The surface this binder covers is centred on a helix of the target, a VOC family protein from a Chloroflexota bacterium. Charged side chains alternate there with small alanines, and a second helix, loops and strands lie alongside. Our minibinder, 84 residues long, lays a sheet across it. The structures and binding effects we follow are all calculated, and it would take experiments to confirm them.

Here is the target: MVLQLAKAGMDVAIVVTDAERMVGFYRDTLGLTFQRSRQTGPGGTMHLLECGDSLLKLLDPPEPPPHRHARGGTRAQTGLRYLTIHVHNIDELVARCEAAGCHFPVPLRDSTGEGRYCQIEDPEGNVVQLQQLD

And here is the starting binder: MEKLREYALRVFREQGFDLSKFSLEKEKEFESRDSGSLIYILVLRSPEAVIGAAGMRDEDGIWTFDFFEDNRIIATKKIKESDL

Modelled complex:
């Protein structure tokens, strides 16, 4: 038996403490399409941004969780540590991320045979890899 | 590069920033490998904020600039290169 997808994407949720900054990063800096906000059952707010067929969900809970994740990507702790967004305009995106003051744990690199990539931190320290094979 | 810098600084002043409180963190101009468009980046830092400009020149010589305060766009401007 093989997986039969209903859509060609995977949705991802990030619990946030500063929804305004986080929405600003993904919408304004990275250029994801803002879809909508909705209330959650416990009284929080979820902001939905489109990344192709995928949704990035920024969950602003009614009370902040007691603990924050460790910054530092793959060397800091186990669990989900980064997302990769495959793009066609990495030079423009890097320029926007630099202009927005983003931290680059991995600066833009040329990888022979693998294209170009970088890693950036969103405002709350989650890592996004931007990658361009073409 | 000097004309692009002076333009970006003027826009930041129009947005209400006191540039004497900011230090130059980054400035560069390069050609995009993807489109061949020229790209300009200016980043200024103060203890309280990061402000930045990202400009891209299209094939018609029109620059489109996005201006940032941290992760938010505070202005978008278009200007012909001949008017710089």

Each step changes the running best, initially this starting design, and is judged against it. Substitutions always refer to the binder.

We begin with I51L+A53R+D70N. Binder Ile51 and Ala53 graze the target's Ala99, and binder Asp70 grazes its Ala100. Predicted affinity is far lower. No reliable bound arrangement emerges, so there are no new contacts to read. Arginine may be awkward beside Ala99, but we cannot separate the substitutions.

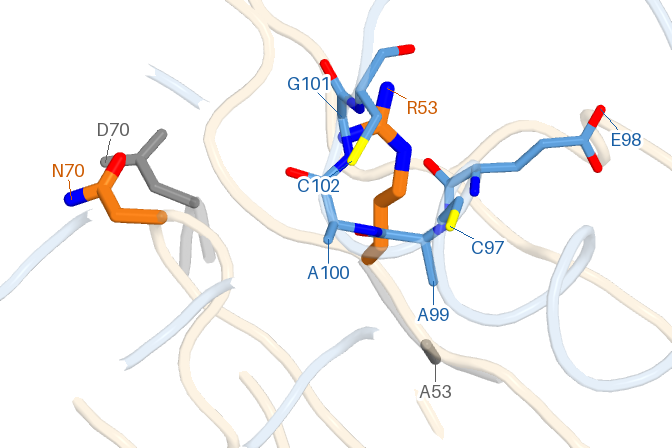
A53R and D70N overlaid on the earlier pose near target Cys97 to Cys102, with old side chains gray, new ones orange and target residues blue. In every panel, a dashed line is a polar contact in that particular model; only those that persist from model to model count as bonds in the text.

Next is K28R+A54M+M56Y. Binder Lys28 forms a salt bridge with target Glu98, Ala54 just reaches target Ala95, Arg96 and Ala99, and Met56 rests on target Glu92. The prediction hardly moves. Arg28 keeps the bridge and Met54 settles against Glu92, Ala95 and Arg96, while Tyr56 finds no lasting partner. Gains and losses may cancel, and we keep the starting design.

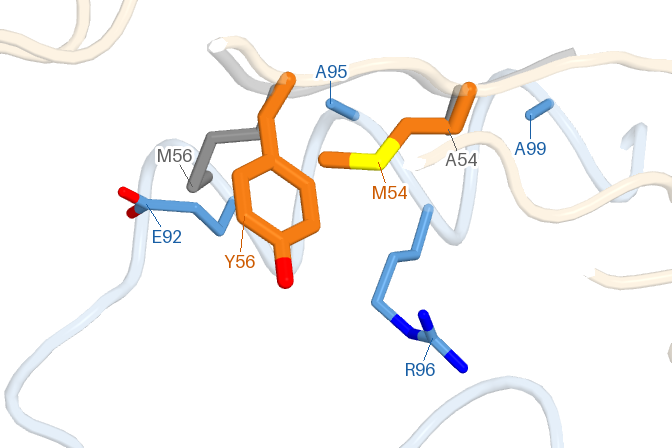
A54M and M56Y beside target Glu92, Ala95, Arg96 and Ala99.

Now consider K26R+I41A+R72E. Binder Lys26 packs and pairs its charge with target Glu98, Ile41 lies on target Ala95 and Glu98, and Arg72 brushes target Asp28. Predicted affinity is about the same. Arg26 does what the lysine did, Ala41 retains Ala95, and Glu72 skims target Arg21. The binder's Val43 takes up the packing against Glu98, perhaps compensating for the smaller residue at 41.

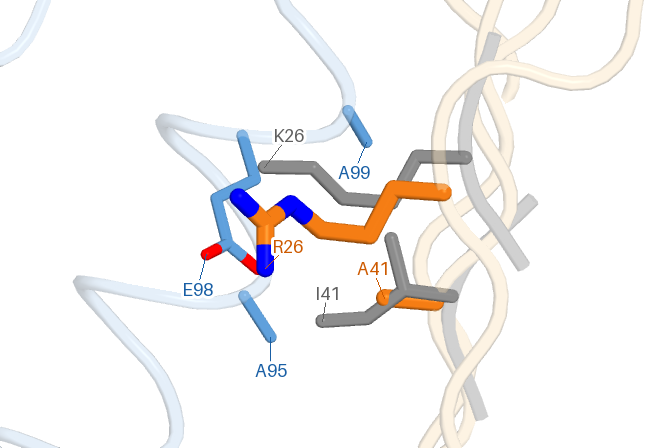
I41A and K26R with target Ala95, Glu98 and Ala99.

In F30L+A53K+A54R, we replace binder Phe30, which leans on target Asp91, and the two alanines lightly touching the central helix. This comes out behind in the prediction. Leu30 loses steady contact, Lys53 only grazes Ala99, and Arg54 packs against target Ala95 and Arg96, bringing positive charges together. Binder Asp34 also loses its hydrogen bonds to the backbone of target Ile90 and Asp91. Repulsion and lost contacts could both contribute.

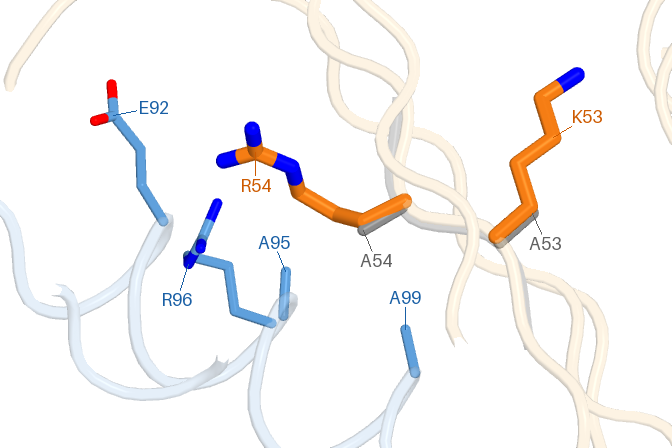
A54R and A53K facing target Glu92, Ala95, Arg96 and Ala99.

V50I alters a binder valine at the very edge of contact with target Gly101. Predicted affinity is essentially unchanged. Isoleucine does reach far enough to pack there, but that small peripheral contact apparently adds little.

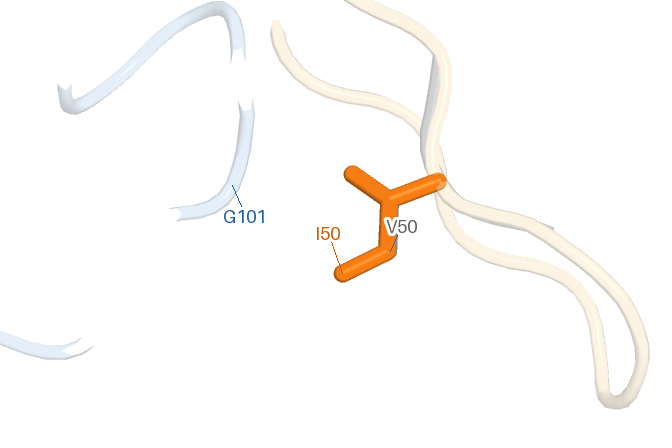
V50I next to target Gly101.

Still working from the starting design, we try I41V+A54L+D66N. Binder Ile41 covers target Ala95 and Glu98, Ala54 sits just off the helix, and Asp66 makes a salt bridge with target Arg96. The variant comes out ahead in the prediction and becomes the running best, with all three substitutions carried forward. Val41 keeps Ala95, Leu54 packs against Ala95 and Arg96, and Asn66 only brushes Arg96. Leucine plausibly fills space without adding a repelling charge, though no substitution here can be credited individually.

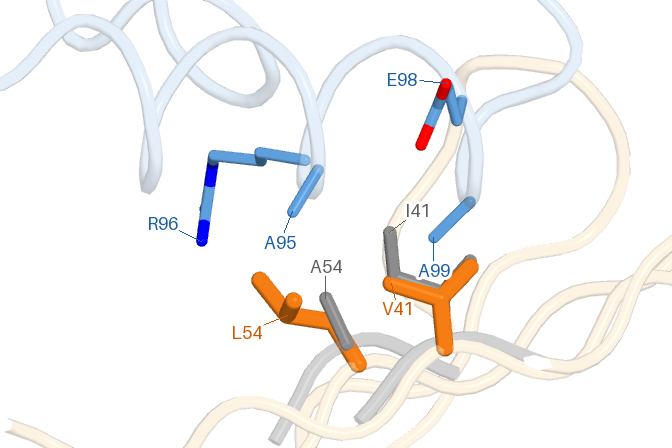
I41V and A54L against target Ala95, Arg96, Glu98 and Ala99.

The next step is I39K, where the binder's isoleucine lies across target Asp91 and Glu92. Predicted affinity is much lower. Lysine packs against Glu92 but forms no salt bridge, and both it and binder Phe30 come off Asp91. Even beside acidic residues, a branched nonpolar side chain seems more useful here than an opposite charge.

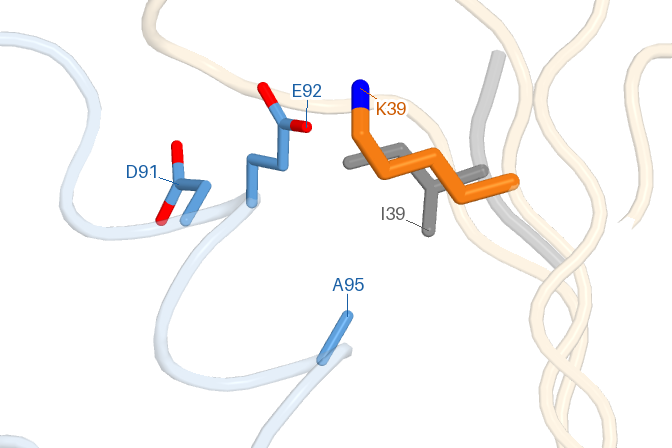
I39K beside target Asp91, Glu92 and Ala95.

Then comes R33W+G52Y+F68D. Binder Arg33 bonds through its backbone to target Asp91, bridges to Asp110 and packs against the like-charged Arg116. Binder Gly52 grazes target Ala99, and Phe68 covers target Arg96, Ala99 and Ala100. In the prediction, this falls far behind, and the binder cannot be placed with confidence. Losing a charge pair, adding bulk and putting an acid over alanines are all possible causes.

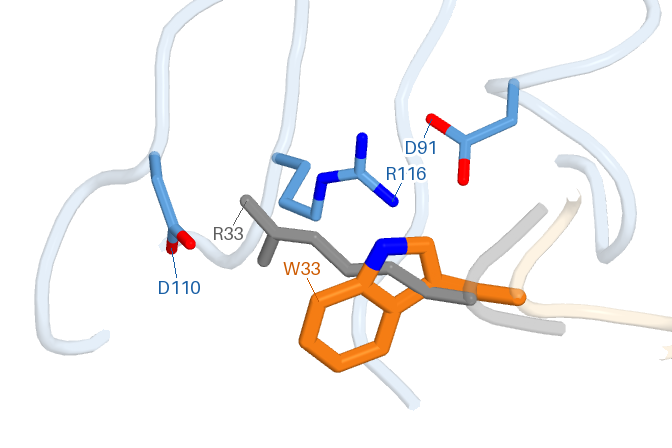
R33W overlaid on the earlier pose, with target Asp91, Asp110 and Arg116.

With D34A we turn to a binder loop aspartate that hydrogen-bonds to target Gln132 and sits near the like charge of target Asp91. Predicted affinity is sharply lower. Ala34 turns up elsewhere, against target Leu108 and bonded through its backbone to Glu98, while binder Arg33 loses its hold on Asp91, Asp110 and Arg116. The aspartate probably helps position the loop, outweighing any repulsion.

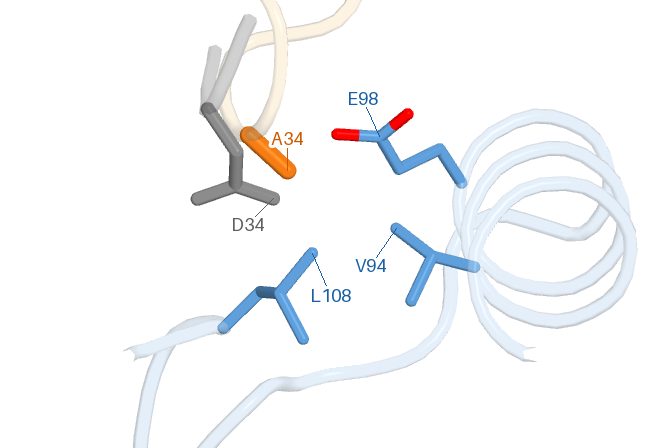
D34A with the old binder overlaid on the new pose, near target Val94, Glu98 and Leu108.

K28D+V41L+A53M changes the binder lysine paired with target Glu98, the valine on target Ala95 and the alanine grazing target Ala99. It comes out well behind in the prediction. Asp28 of the binder has no steady partner, Leu41 moves from Ala95 to Glu98 and Ala99, and Met53 still hardly touches. Binder Phe30 also leaves Asp91. Reversing the charge near Glu98 is a plausible cause, though it is not tested alone.

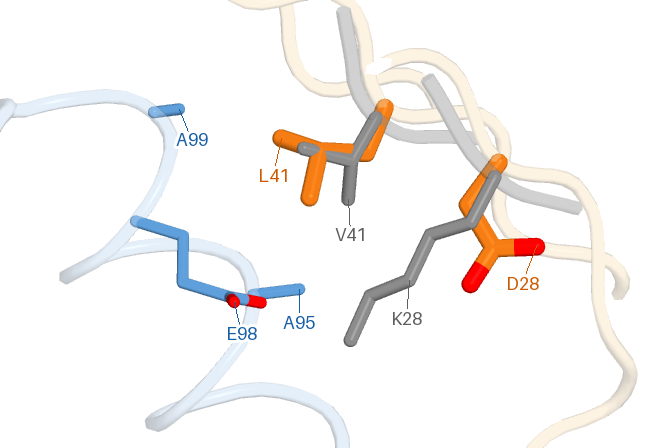
V41L and K28D near target Ala95, Glu98 and Ala99.

Now take F68Q, replacing the binder ring that covers target Arg96, Ala99 and Ala100. Here predicted affinity is far lower. Glutamine merely skims those residues and Thr29, and binder Ile73 loses its packing against target Asp28. A flexible polar side chain is probably a poor cover for alanine methyl groups and the hydrocarbon stem of an arginine.

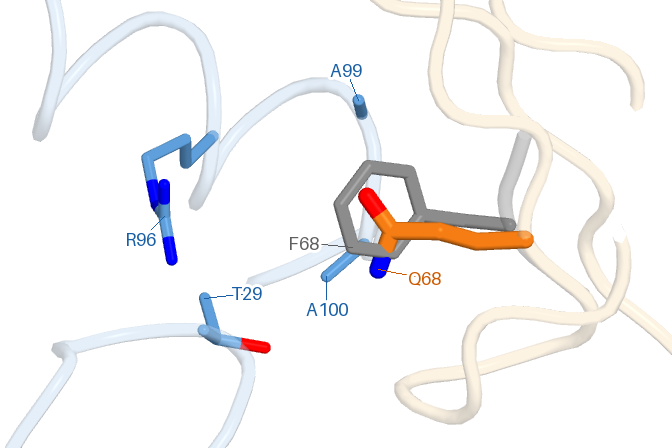
F68Q among target Thr29, Arg96, Ala99 and Ala100.

D34H returns to the binder aspartate bonded to target Gln132. The prediction puts it a long way behind. The binder sits differently, with His34 against target Val94, Glu98, Phe104, Pro107 and Leu108, and hydrogen-bonded to the Leu108 backbone. So a residue can collect new contacts while the design suffers. As with alanine, the loop seems to have lost its anchor.

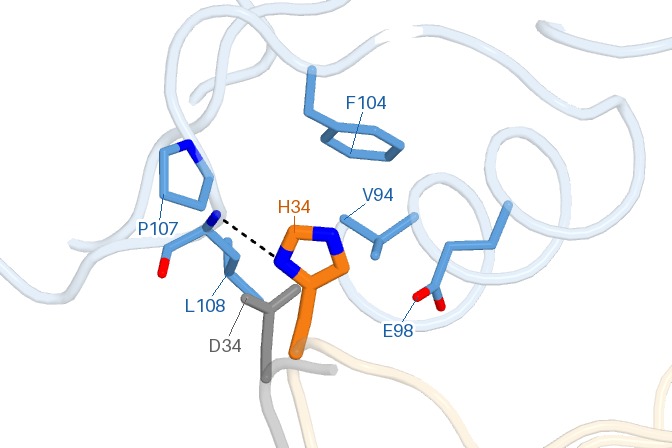
D34H with the old binder overlaid on the new pose, beside target Val94, Glu98, Phe104, Pro107 and Leu108.

In K26Y+R33V+N71R, binder Lys26 starts out paired with target Glu98, and Arg33 with target Asp110. Binder Asn71 touches target Phe25 and bonds through its backbone to Thr29. Predicted affinity is much lower, and no dependable complex appears. Removing the partners of Glu98 and Asp110 could account for this, so we learn little about position 71 itself.

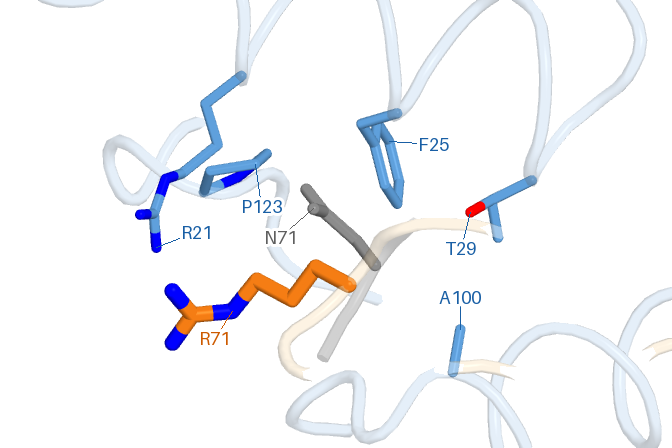
N71R overlaid on the earlier pose, with target Arg21, Phe25, Thr29, Ala100 and Pro123.

F68I revisits the binder phenylalanine lying over target Arg96, Ala99 and Ala100. It comes out behind in the prediction, though by less than glutamine. Isoleucine holds the alanines but lets go of Arg96, and binder Arg72 now nears the like-charged target Arg27. Nonpolar character seems to do part of the job, with the ring's breadth supplying the rest.

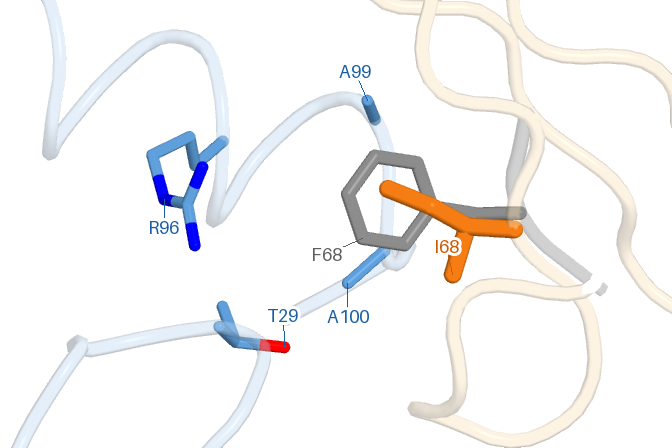
F68I with target Thr29, Arg96, Ala99 and Ala100.

I39Q again replaces the binder isoleucine on target Asp91 and Glu92. Predicted affinity is lower, although less severely than with lysine. Glutamine keeps only Glu92, and binder Phe30 again leaves Asp91. The shared pattern suggests that isoleucine supports its neighbour's packing as well as its own.

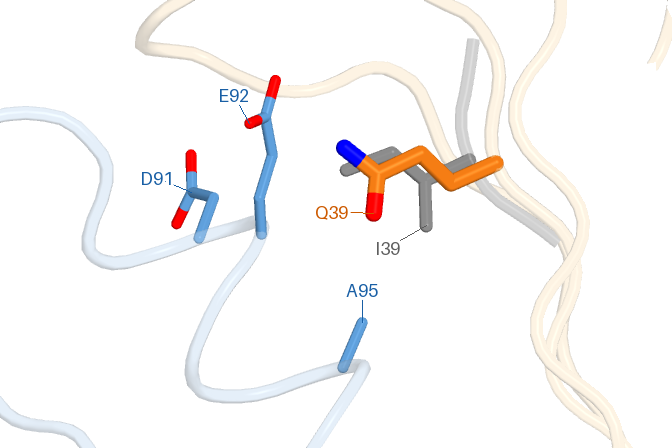
I39Q near target Asp91, Glu92 and Ala95.

Now we see K26R by itself, at the binder lysine that packs and pairs with target Glu98. The variant comes out level in the prediction, and the running best stands. Arginine preserves both the packing and the salt bridge, so either long, positive side chain appears to serve.

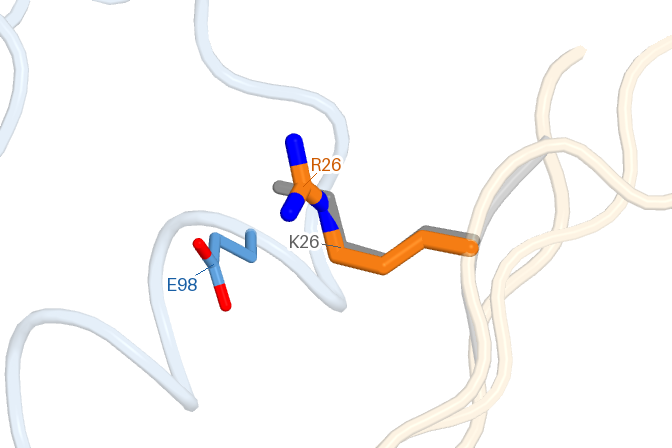
K26R alongside target Glu98.

N71Y changes the binder loop asparagine that rests on target Phe25 and bonds through its backbone to Thr29. Predicted affinity is higher, and this becomes the running best. Tyr71 retains those contacts, packs against target Cys102, Asp122 and Pro123, and hydrogen-bonds to the backbone of Glu121. Its own backbone also bonds to that of Ala100. The ring likely fills space that asparagine could not, with its hydroxyl offering a polar attachment.

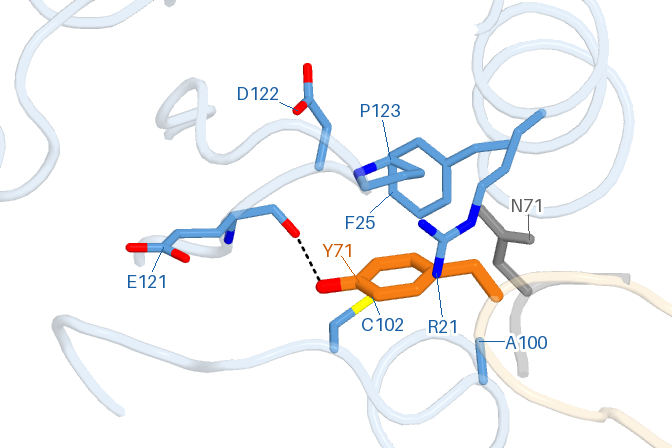
N71Y among target Arg21, Phe25, Ala100, Cys102, Glu121, Asp122 and Pro123.

That gives us the best design overall, I41V+A54L+D66N+N71Y, which comes out ahead of the start in the prediction and has a confidently modelled interface.

Its sequence is: MEKLREYALRVFREQGFDLSKFSLEKEKEFESRDSGSLIYVLVLRSPEAVIGALGMRDEDGIWTFNFFEDYRIIATKKIKESDL

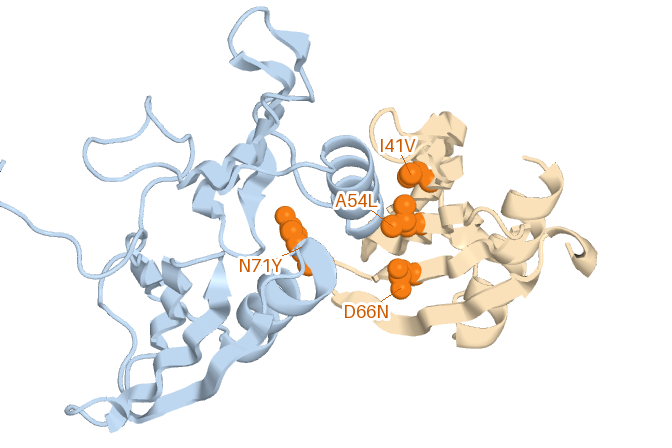
The whole final complex, with the target pale blue, the binder pale orange and side chains that differ from the start as orange spheres.

So what does this target want? The predictions favor nonpolar cover along its central helix: isoleucine at binder position 39 against Glu92, and phenylalanine at 68 over Arg96, Ala99 and Ala100. They also favor tyrosine at 71, reaching between target Phe25 and Pro123. Valine at 41, leucine at 54 and asparagine at 66, which ends up hydrogen-bonded to target Arg96, are supported only as a group.

Around that packing, they favor keeping Asp34 in the binder loop, bonded to target Gln132. With less certainty, since the losses there come in combinations, they favor Arg33 paired with target Asp110, Phe30 on target Asp91, and lysine or arginine at 26 and 28 facing target Glu98.

What they suggest avoiding is a polar side chain at 39 or 68, a replacement for Asp34 that lets the loop shift, and, more tentatively, long side chains at 53 or like charges facing the target's Arg96 and Glu98.